# Fitting an antibody to Cas2, side chain by side chain

A tyrosine sits at the end of a helix in the CRISPR-associated endoribonuclease Cas2, flanked by two glycines. With lysines nearby and a loop carrying a proline and a glutamate, it formed the site for the antibody Fv designs compared here.

The Cas2 target: MFYLVCFDIVDDSSRQKVAKALKGYGTRVQKSVFECPELTEKQFLKLKEKMEGLIDSGEDSVRYYRLCGQCLPQCELSGFGERPQKRNYKVL

The starting antibody: VH: QVQLVQSGAEVKKPGASVKVSCKAFGYIFTIYYMHWVRQAPGQGLEWVGWIRAYNGDTNYAQKFQGRVTMTRDTSISTAYMELSRLRSDDTAVYYCARGMSPQGGYSIWGQGTMVTVSS VL: DIQMTQSPSSVSASVGDRVTIACRASESTDNPLNWYQQRPGKAPQLLIYADDTLQSGVPSRFSGSGSGTDFTLTINSLQPEDFATYYCQQSDESSTTFGGGTKLEIK

Structure prediction before any mutation:
């Protein structure tokens, strides 16, 4: 399962720990956004447990967006960076 | 079924080059990193570098800078590693391995390609 | 570059034993620590990633722990198929480093 993980963490130390943990599950694509390309349900629940142990639920948030395999090729990018799959099309 | 299938064994003389291929099956090739890891006979694992399948960005271990080139062809889901100016101590099994990120987590490994460099 | 020191380099144990394998990084990083198993003549296989997350299909007798510079792989109740070589792996900004390996043998 592909997950897009976005976070908004108030405390700088907590934010660094969240980013550190997410590096083990995926790639940082923006300052507060990770792409986690393949997690089983059990691995996703482990990731959630780690996030919940690191954040202050009163002021912090982490959002987990599951993207289906048919949706990934539809993703678009403007500006700096790379998106999955669009450049795999050889139009010519 | 998710798998990586590598090209066959190679025997080379010192000073030659070798190019190993790694074809990916059963997953979306471009959303992962392809790492290359080698293992000399009876020795441990040594990282050679990675290529980001999406855009072709590379990062090579300092030891291999100037001698290794990693490429990919996204139309056939295949990564390549070319090592030039071969020496006898380049004799090893060369693995491709799919990484979730630049930091590893090599969830799928190819079967390995033996490269023998001998005079 | 991070240097990874594994200890012991080899260990003899019996089926049913508990074994621990240590991995020490030369410096603390923000990067995850991963563990691999390699059986003779085979490619390595991922056991644990992100310090302590089991890879799919890996038995629960394997566990990872540690943080900072000191990490441990634990195998509870060894099985015959667990006799192999084990490697830790971590990255810094410019390179990836494997530990030297720990060979686990039948006593």
């Amino acid at each position: 399962m592909f997950y897009l993980v976005c976070f908004d963490i108030v405390d700088d130390s907590s934010r660094q720990k969240v980013a550190k943990a997410l590096k083990g599950y995926g790639t940082r694509v923006q300052k507060s956004v990770f792409e986690c390309p393949e997690l089983t349900e059990k691995q996703f629940l482990k990731l959630k447990e780690k996030m919940e142990g690191l954040i202050d639920s009163g002021e912090d948030s982490v959002r987990y967006y599951r993207l289906c395999g048919q949706c990934l090729p539809q993703c678009e990018l403007s500006g700096f960076g790379e998106r999955p799959q669009k450049r795999n099309y050889k139009v010519l | 079924q998710v798998q990586l299938v590598q090209s066959g064994a190679e025997v080379k003389k010192p000073g030659a080059s070798v190019k190993v291929s790694c074809k990916a099956f059963g997953y979306i090739f471009t959303i992962y990193y392809m790492h290359w890891v080698r293992q000399a006979p009876g020795q441990g694992l040594e990282w050679v570098g990675w290529i980001r399948a999406y855009n072709g960005d590379t990062n090579y271990a300092q030891k291999f800078q100037g001698r290794v080139t990693m490429t990919r062809d996204t139309s056939i889901s295949t990564a390549y590693m070319e090592l030039s100016r071969l020496r006898s101590d380049d004799t090893a099994v060369y693995y491709c391995a799919r990484g979730m990120s630049p930091q590893g987590g090599y969830s799928i490994w190819g079967q390995g390609t033996m490269v023998t460099v001998s005079s | 570059d991070i240097q990874m020191t594994q200890s012991p380099s080899s260990v003899s144990a019996s089926v049913g034993d508990r074994v621990t394998i240590a991995c020490r990084a030369s410096e603390s990083t923000d990067n995850p620590l991963n563990w691999y198993q390699q059986r003779p003549g085979k490619a390595p296989q991922l056991l644990i990633y992100a310090d302590d997350t089991l890879q799919s299909g890996v038995p629960s007798r394997f566990s990872g722990s540690g943080s900072g510079t000191d990490f441990t792989l634990t195998i509870n109740s060894l099985q015959p198929e667990d006799f192999a070589t084990y490697y830790c792996q971590q990255s810094d900004e410019s390179s990836t480093t494997f530990g030297g390996g720990t060979k686990l043998e039948i006593k």

All structures and outcomes here were computed, and none was checked by experiment. Antibody residues carry HC (heavy chain) or LC (light chain), and unprefixed residues belong to Cas2. Numbering is sequential along each chain. Each round applied script-chosen replacements to the current lead, the best design up to that point.

## Round 1: HC Y54→R and HC M100→P

HC Y54 in CDR-H2 rested against E82, while HC M100 in CDR-H3 made a backbone hydrogen bond to T27. Predicted affinity after both replacements stood above that of the starting design, and the variant became the current lead.

HC R54 formed a salt bridge with E35. HC P100 kept the backbone bond and nestled against Y25, P37 and E38, while HC Y33 and HC S101 gained contacts too. Charge pairing and a stiffer loop may both have helped, but their contributions could not be separated.

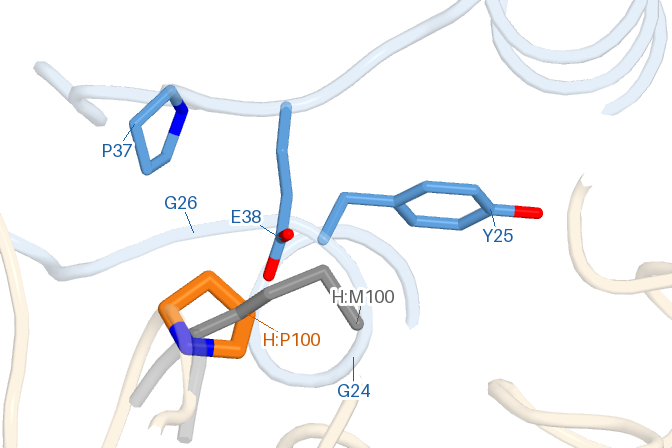
HC M100→P, with the old side chain in gray, the new one in orange and Cas2 G24, Y25, G26, P37 and E38 in blue. These views use one predicted model apiece and draw its polar contacts as dashes; the text follows the consensus of the predictions, so the two can differ.

## Round 2: HC R52→L

HC R52 in CDR-H2 formed a salt bridge with E82. Against the current lead, predicted binding with leucine was weaker, so arginine stayed.

Leucine found no lasting contact, although HC N55 came to lie against E82. A short hydrocarbon probably lacked the reach and charge useful near this acidic residue.

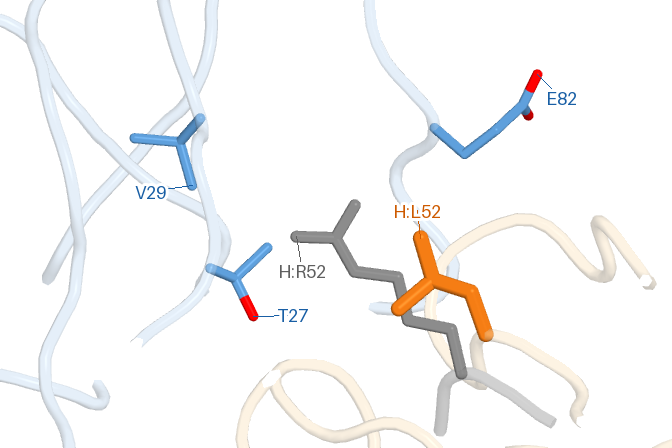
HC R52→L beside Cas2 T27, V29 and E82.

## Round 3: HC Y33→V

HC Y33 in CDR-H1 leaned on T27, in a strand of Cas2. In the valine variant, modelled recognition of the target was poorer, and the lead was unchanged.

Valine lost that contact, probably because it was too short to span the gap the ring had filled. A new salt bridge between HC D57 and R83 apparently did not compensate.

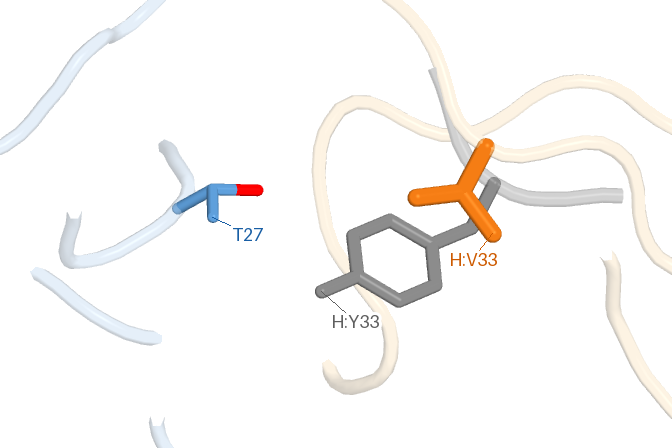
HC Y33→V beside Cas2 T27.

## Round 4: HC R52→N and LC T53→L

HC R52 paired with E82, while LC T53 in CDR-L2 hydrogen-bonded to Y25 and touched both it and Q43. Introducing the two replacements gave far looser predicted binding, and neither was kept.

The antibody could not be placed reliably, so its new contacts were unknown. Losing a charge and a hydrogen-bonding hydroxyl together was a plausible cause, though neither replacement could be singled out.

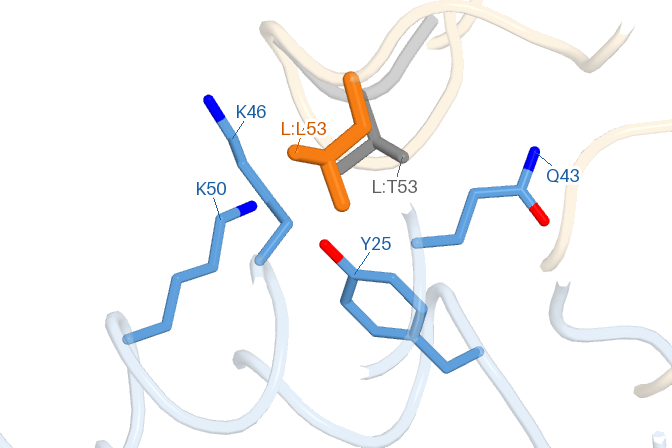
LC T53→L laid onto the earlier design's pose, with Cas2 Y25, Q43, K46 and K50.

## Round 5: LC Y49→L

The framework residue LC Y49 lay against Y25 and Q43 and hydrogen-bonded to the latter. Once it became leucine, the predicted interaction was undermined, and tyrosine was retained.

Leucine still touched Y25 but no longer reached Q43. The antibody shifted, and LC Q55 bonded to Q43 instead. Tyrosine's length and polar tip seemed to let one side chain engage both target residues.

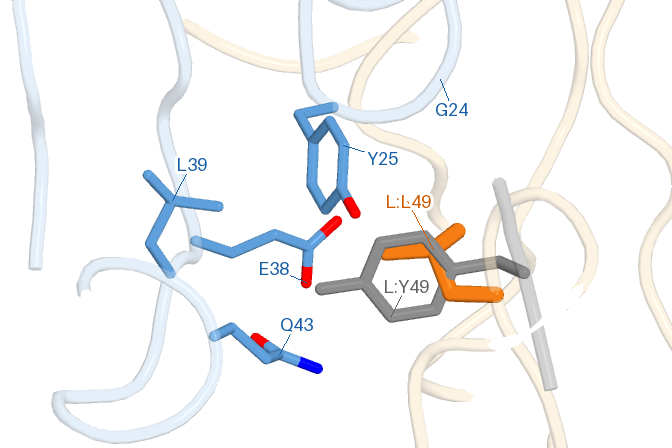
LC Y49→L among Cas2 G24, Y25, E38, L39 and Q43.

## Round 6: HC Y32→L and LC D30→E

HC Y32 in CDR-H1 covered P37 and E38, and LC D30 in CDR-L1 sat against K20. The double variant was predicted to bind less tightly than the current lead and was set aside.

HC L32 only grazed P37 and E38, while LC E30 met Q16 and made a backbone hydrogen bond to K23. The pose moved, costing heavy-chain contacts with F2 and L72. Losing the flat ring over proline may have mattered, but so may the longer acidic side chain.

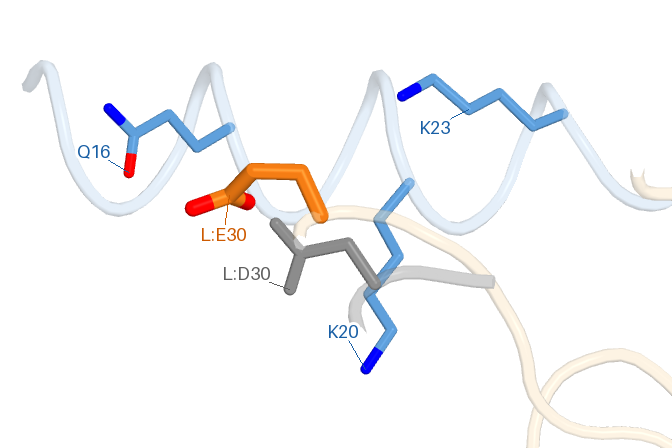
LC D30→E with Cas2 Q16, K20 and K23.

## Round 7: HC S107→F

HC S107 in CDR-H3 hydrogen-bonded to E38. Computed affinity after the replacement stood far below that of the current lead, so serine remained.

No trustworthy bound arrangement emerged. Phenylalanine has no hydroxyl to offer the glutamate, and its ring was probably too bulky for this position.

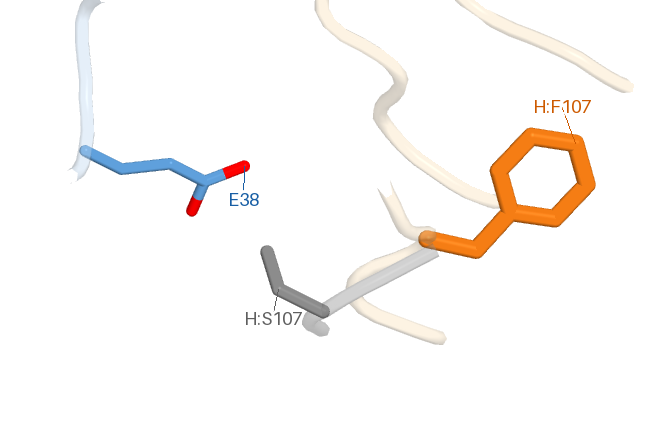
HC S107→F laid onto the earlier design's pose, beside Cas2 E38.

## Round 8: HC Y32→F

This replacement removed the hydroxyl from HC Y32, whose ring lay over P37 and E38. Compared with the current lead, predicted binding was stronger, and phenylalanine was carried forward.

The ring kept both contacts. Elsewhere, LC D30 gained a salt bridge with K20 and HC P100 lost touch with E38. The ring appeared to be the useful part, although the local contacts did not explain why dropping the hydroxyl helped.

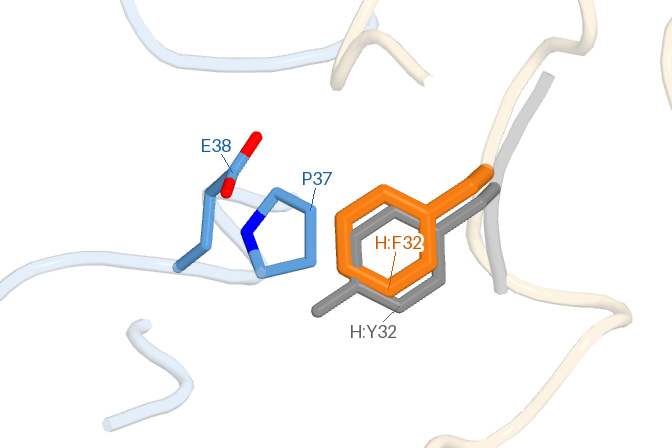
HC Y32→F beside Cas2 P37 and E38.

## Round 9: HC R52→Y and LC T29→S

In the current lead, HC R52 only brushed T27 and V29, and LC T29 in CDR-L1 had no persistent partner. In the double variant, predicted recognition was poorer, and both replacements were dropped.

HC Y52 skimmed E35, and LC S29 made a backbone hydrogen bond to K20. These contacts did not account for the decline. Every variant lacking HC R52 fared worse, which hinted that its charge mattered even without a steady salt bridge.

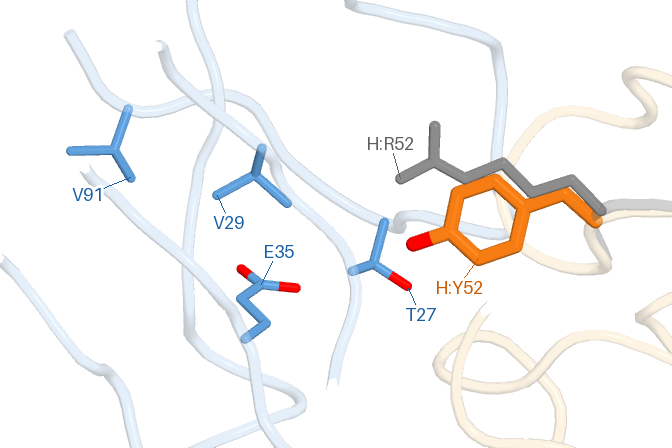
HC R52→Y with Cas2 T27, V29, E35 and V91.

## Round 10: HC S101→Q

HC S101 in CDR-H3 hydrogen-bonded to the backbone of K23 and tucked against G26. Introducing glutamine gave much looser predicted binding, and the lead stayed as it was.

The modelled complex was too uncertain to read. Serine can bond to a backbone at close range, and a longer side chain plausibly fitted that space poorly.

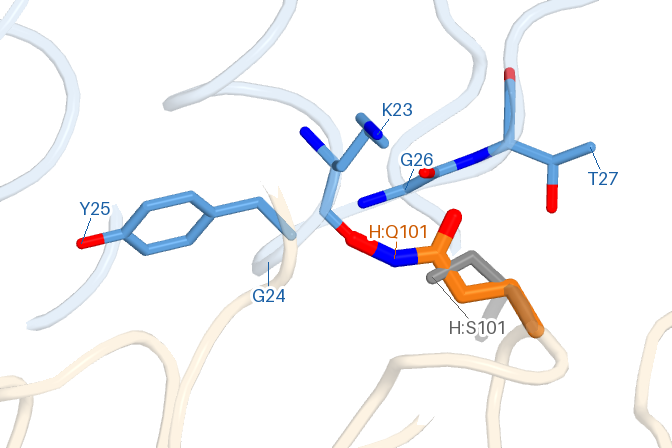
HC S101→Q beside Cas2 K23, G24, Y25, G26 and T27.

## Round 11: LC A50→M and LC S56→N

In CDR-L2, LC A50 sat against G24 and Y25 and made a backbone hydrogen bond to K50, while LC S56 lightly touched T40 and Q43. Once both were replaced, the predicted interaction was severely undermined, and the pair was discarded.

There was no dependable pose to inspect. Methionine may have crowded the helix where alanine had fitted, though an effect of the asparagine could not be excluded.

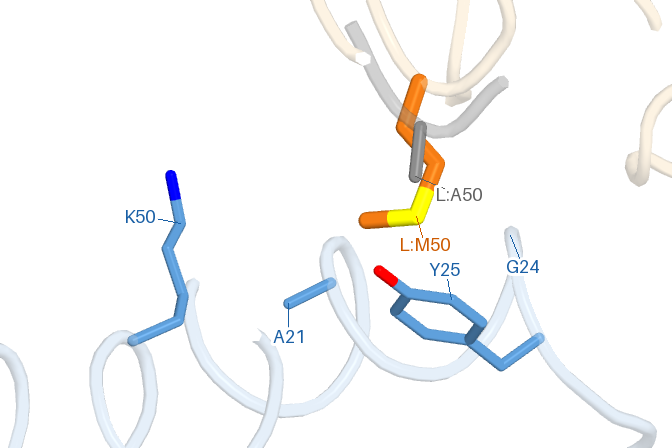
LC A50→M with Cas2 A21, G24, Y25 and K50.

## Round 12: LC Y49→M

LC Y49 still spanned Y25 and Q43, with a hydrogen bond to Q43. The methionine variant was expected to bind less tightly than the current lead and was not adopted.

Like leucine, methionine kept only Y25, leaving LC Q55 to bond with Q43. The salt bridge from LC D30 to K20 also disappeared. Both results suggested that hydrophobic bulk alone could not stand in for this tyrosine.

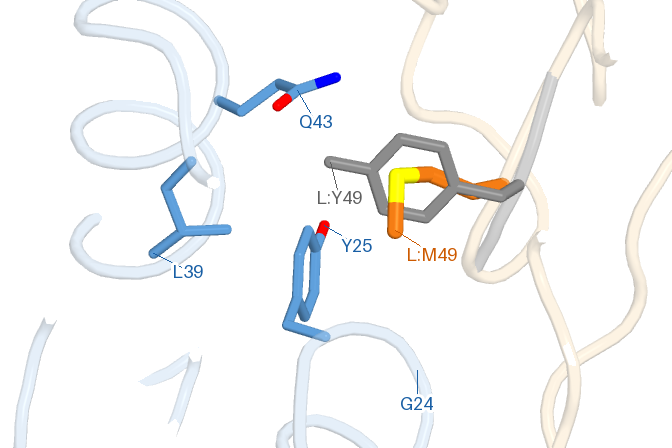
LC Y49→M among Cas2 G24, Y25, L39 and Q43.

## Round 13: HC P100→V

HC P100 touched Y25 and P37 and made a backbone hydrogen bond to T27. Predicted affinity with valine stood below that of the current lead, so proline was kept.

Valine preserved those contacts and added G26, but HC I31 lost F2, HC Y33 lost T27 and HC S101 lost G26. Proline's constrained backbone may therefore have helped to position the surrounding residues.

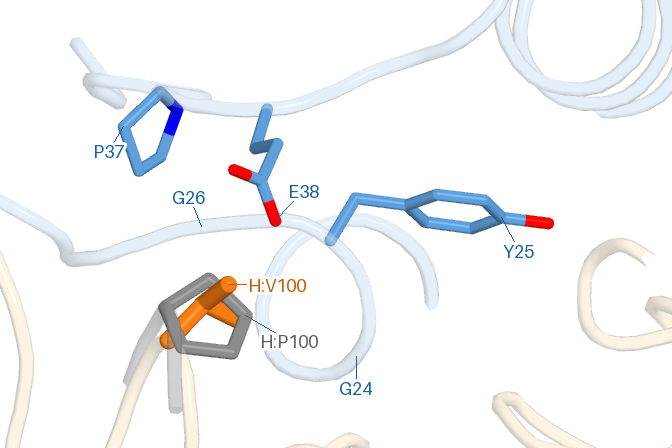
HC P100→V with Cas2 G24, Y25, G26, P37 and E38.

## Round 14: HC S107→R

Here arginine replaced the serine that hydrogen-bonded to E38. Against the current lead, modelled binding was far weaker, and the replacement was rejected.

HC R107 lay against E38, formed a salt bridge with it and bonded to its backbone. Other contacts appeared too, while HC Q103 lost K23, so the contacts hardly explained so large a drop. Taken with phenylalanine, the result suggested a size limit that complementary charge could not overcome.

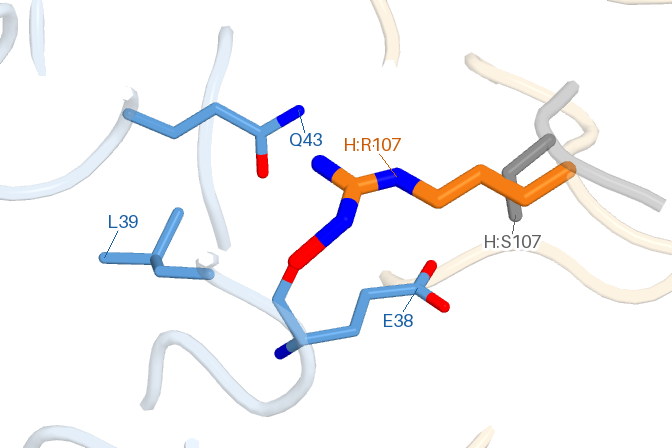
HC S107→R beside Cas2 E38, L39 and Q43.

## Round 15: HC I31→L and LC L54→S

HC I31 in CDR-H1 rested on F2 and P37, and LC L54 in CDR-L2 made a backbone hydrogen bond to Q43. In this variant, predicted recognition was better, and it became the current lead.

HC L31 kept both partners, LC S54 only grazed Q43, and HC I28 lost its contact with L72. None of this clearly explained the gain. Leucine's branching may have suited the hydrophobic patch, but neither replacement was tested alone.

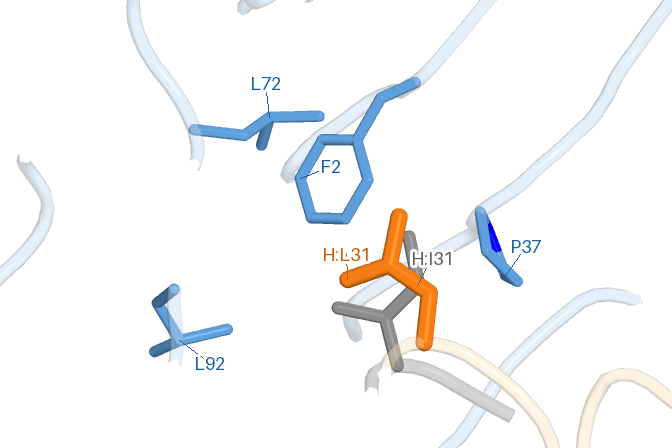
HC I31→L with Cas2 F2, P37, L72 and L92.

## Round 16: HC S101→Q

In the updated lead, HC S101 still bonded to the K23 backbone and touched G26. Introducing glutamine here gave far looser predicted binding, so serine stayed.

This time the contacts could be read. Glutamine kept both partners and reached T27, but HC Y33 lost T27, HC P100 lost Y25 and HC Q103 lost K23. The extra length seemed to be accommodated at its neighbors' expense.

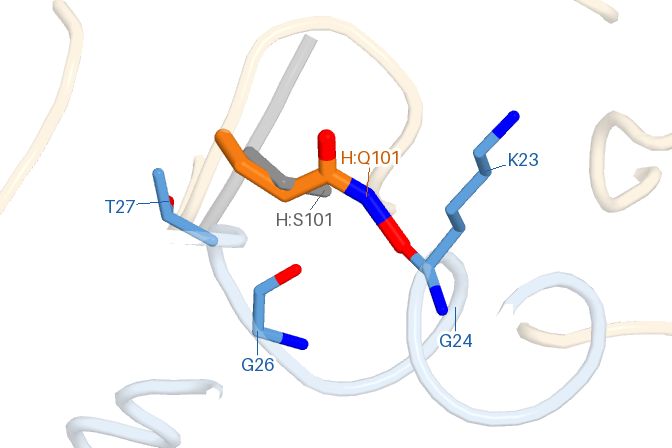
HC S101→Q beside Cas2 K23, G24, G26 and T27.

## Round 17: HC R98→L

HC R98 in CDR-H3 formed a salt bridge with E38. Once leucine took its place, the computed interaction was greatly undermined, and arginine was retained.

Leucine made no stable contact. HC Y27 met E38 and hydrogen bonds appeared elsewhere, but light-chain contacts with K20, G24 and Q43 were lost. The salt bridge probably helped to seat both chains.

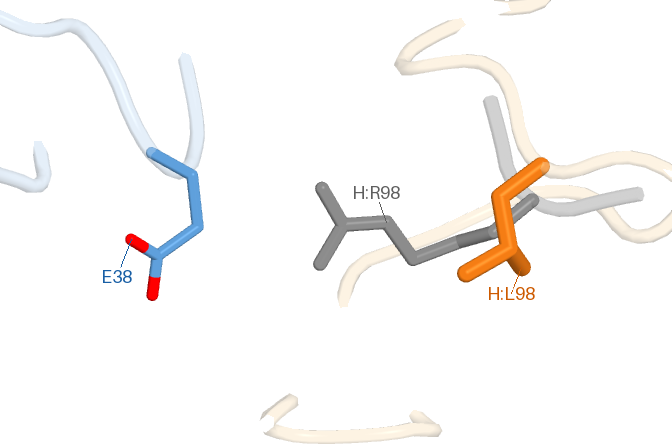
HC R98→L beside Cas2 E38.

## The resulting design

The best design overall came from round 15 and ranked far above the start, with a confidently predicted interface. It carried HC I31→L, HC Y32→F, HC Y54→R, HC M100→P and LC L54→S.

Its sequence: VH: QVQLVQSGAEVKKPGASVKVSCKAFGYIFTLFYMHWVRQAPGQGLEWVGWIRARNGDTNYAQKFQGRVTMTRDTSISTAYMELSRLRSDDTAVYYCARGPSPQGGYSIWGQGTMVTVSS VL: DIQMTQSPSSVSASVGDRVTIACRASESTDNPLNWYQQRPGKAPQLLIYADDTSQSGVPSRFSGSGSGTDFTLTINSLQPEDFATYYCQQSDESSTTFGGGTKLEIK

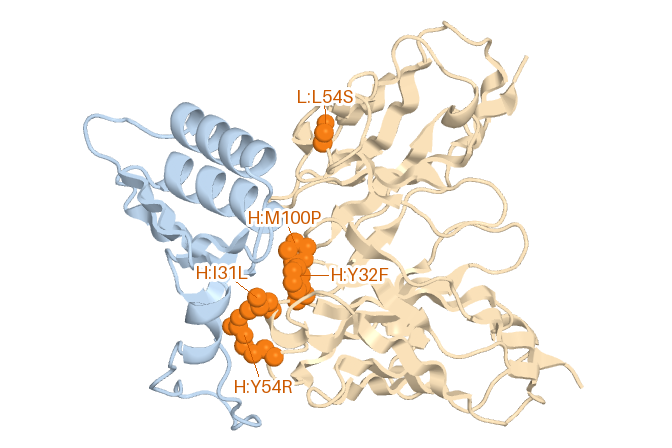
The final complex, with Cas2 in pale blue, the antibody in pale orange and side chains that differ from the start as orange spheres.

## What Cas2 wants from a binder

On the acidic side of the site, the predictions favored arginine, most clearly at HC 98 opposite E38. They also favored keeping it at HC 52, and HC R54, which arrived in a paired replacement, met E35. Around P37, the preferred design had phenylalanine at HC 32, an aliphatic side chain at HC 31 and proline at HC 100, with tyrosine at HC 33 reaching T27.

Around Y25, the predictions favored tyrosine at LC 49, which also held Q43. The small LC A50 and hydrogen-bonding LC T53 lay against Y25, although each was only tested in a pair. Aspartates at LC 30 and LC 52 faced the target's lysines.

Above all, the predictions argued against enlarging the serines at HC 101 and HC 107 or removing the charge at HC 98. They also disfavored trading interface rings for aliphatic side chains. Extra contacts at one position were a poor guide when neighboring residues lost theirs.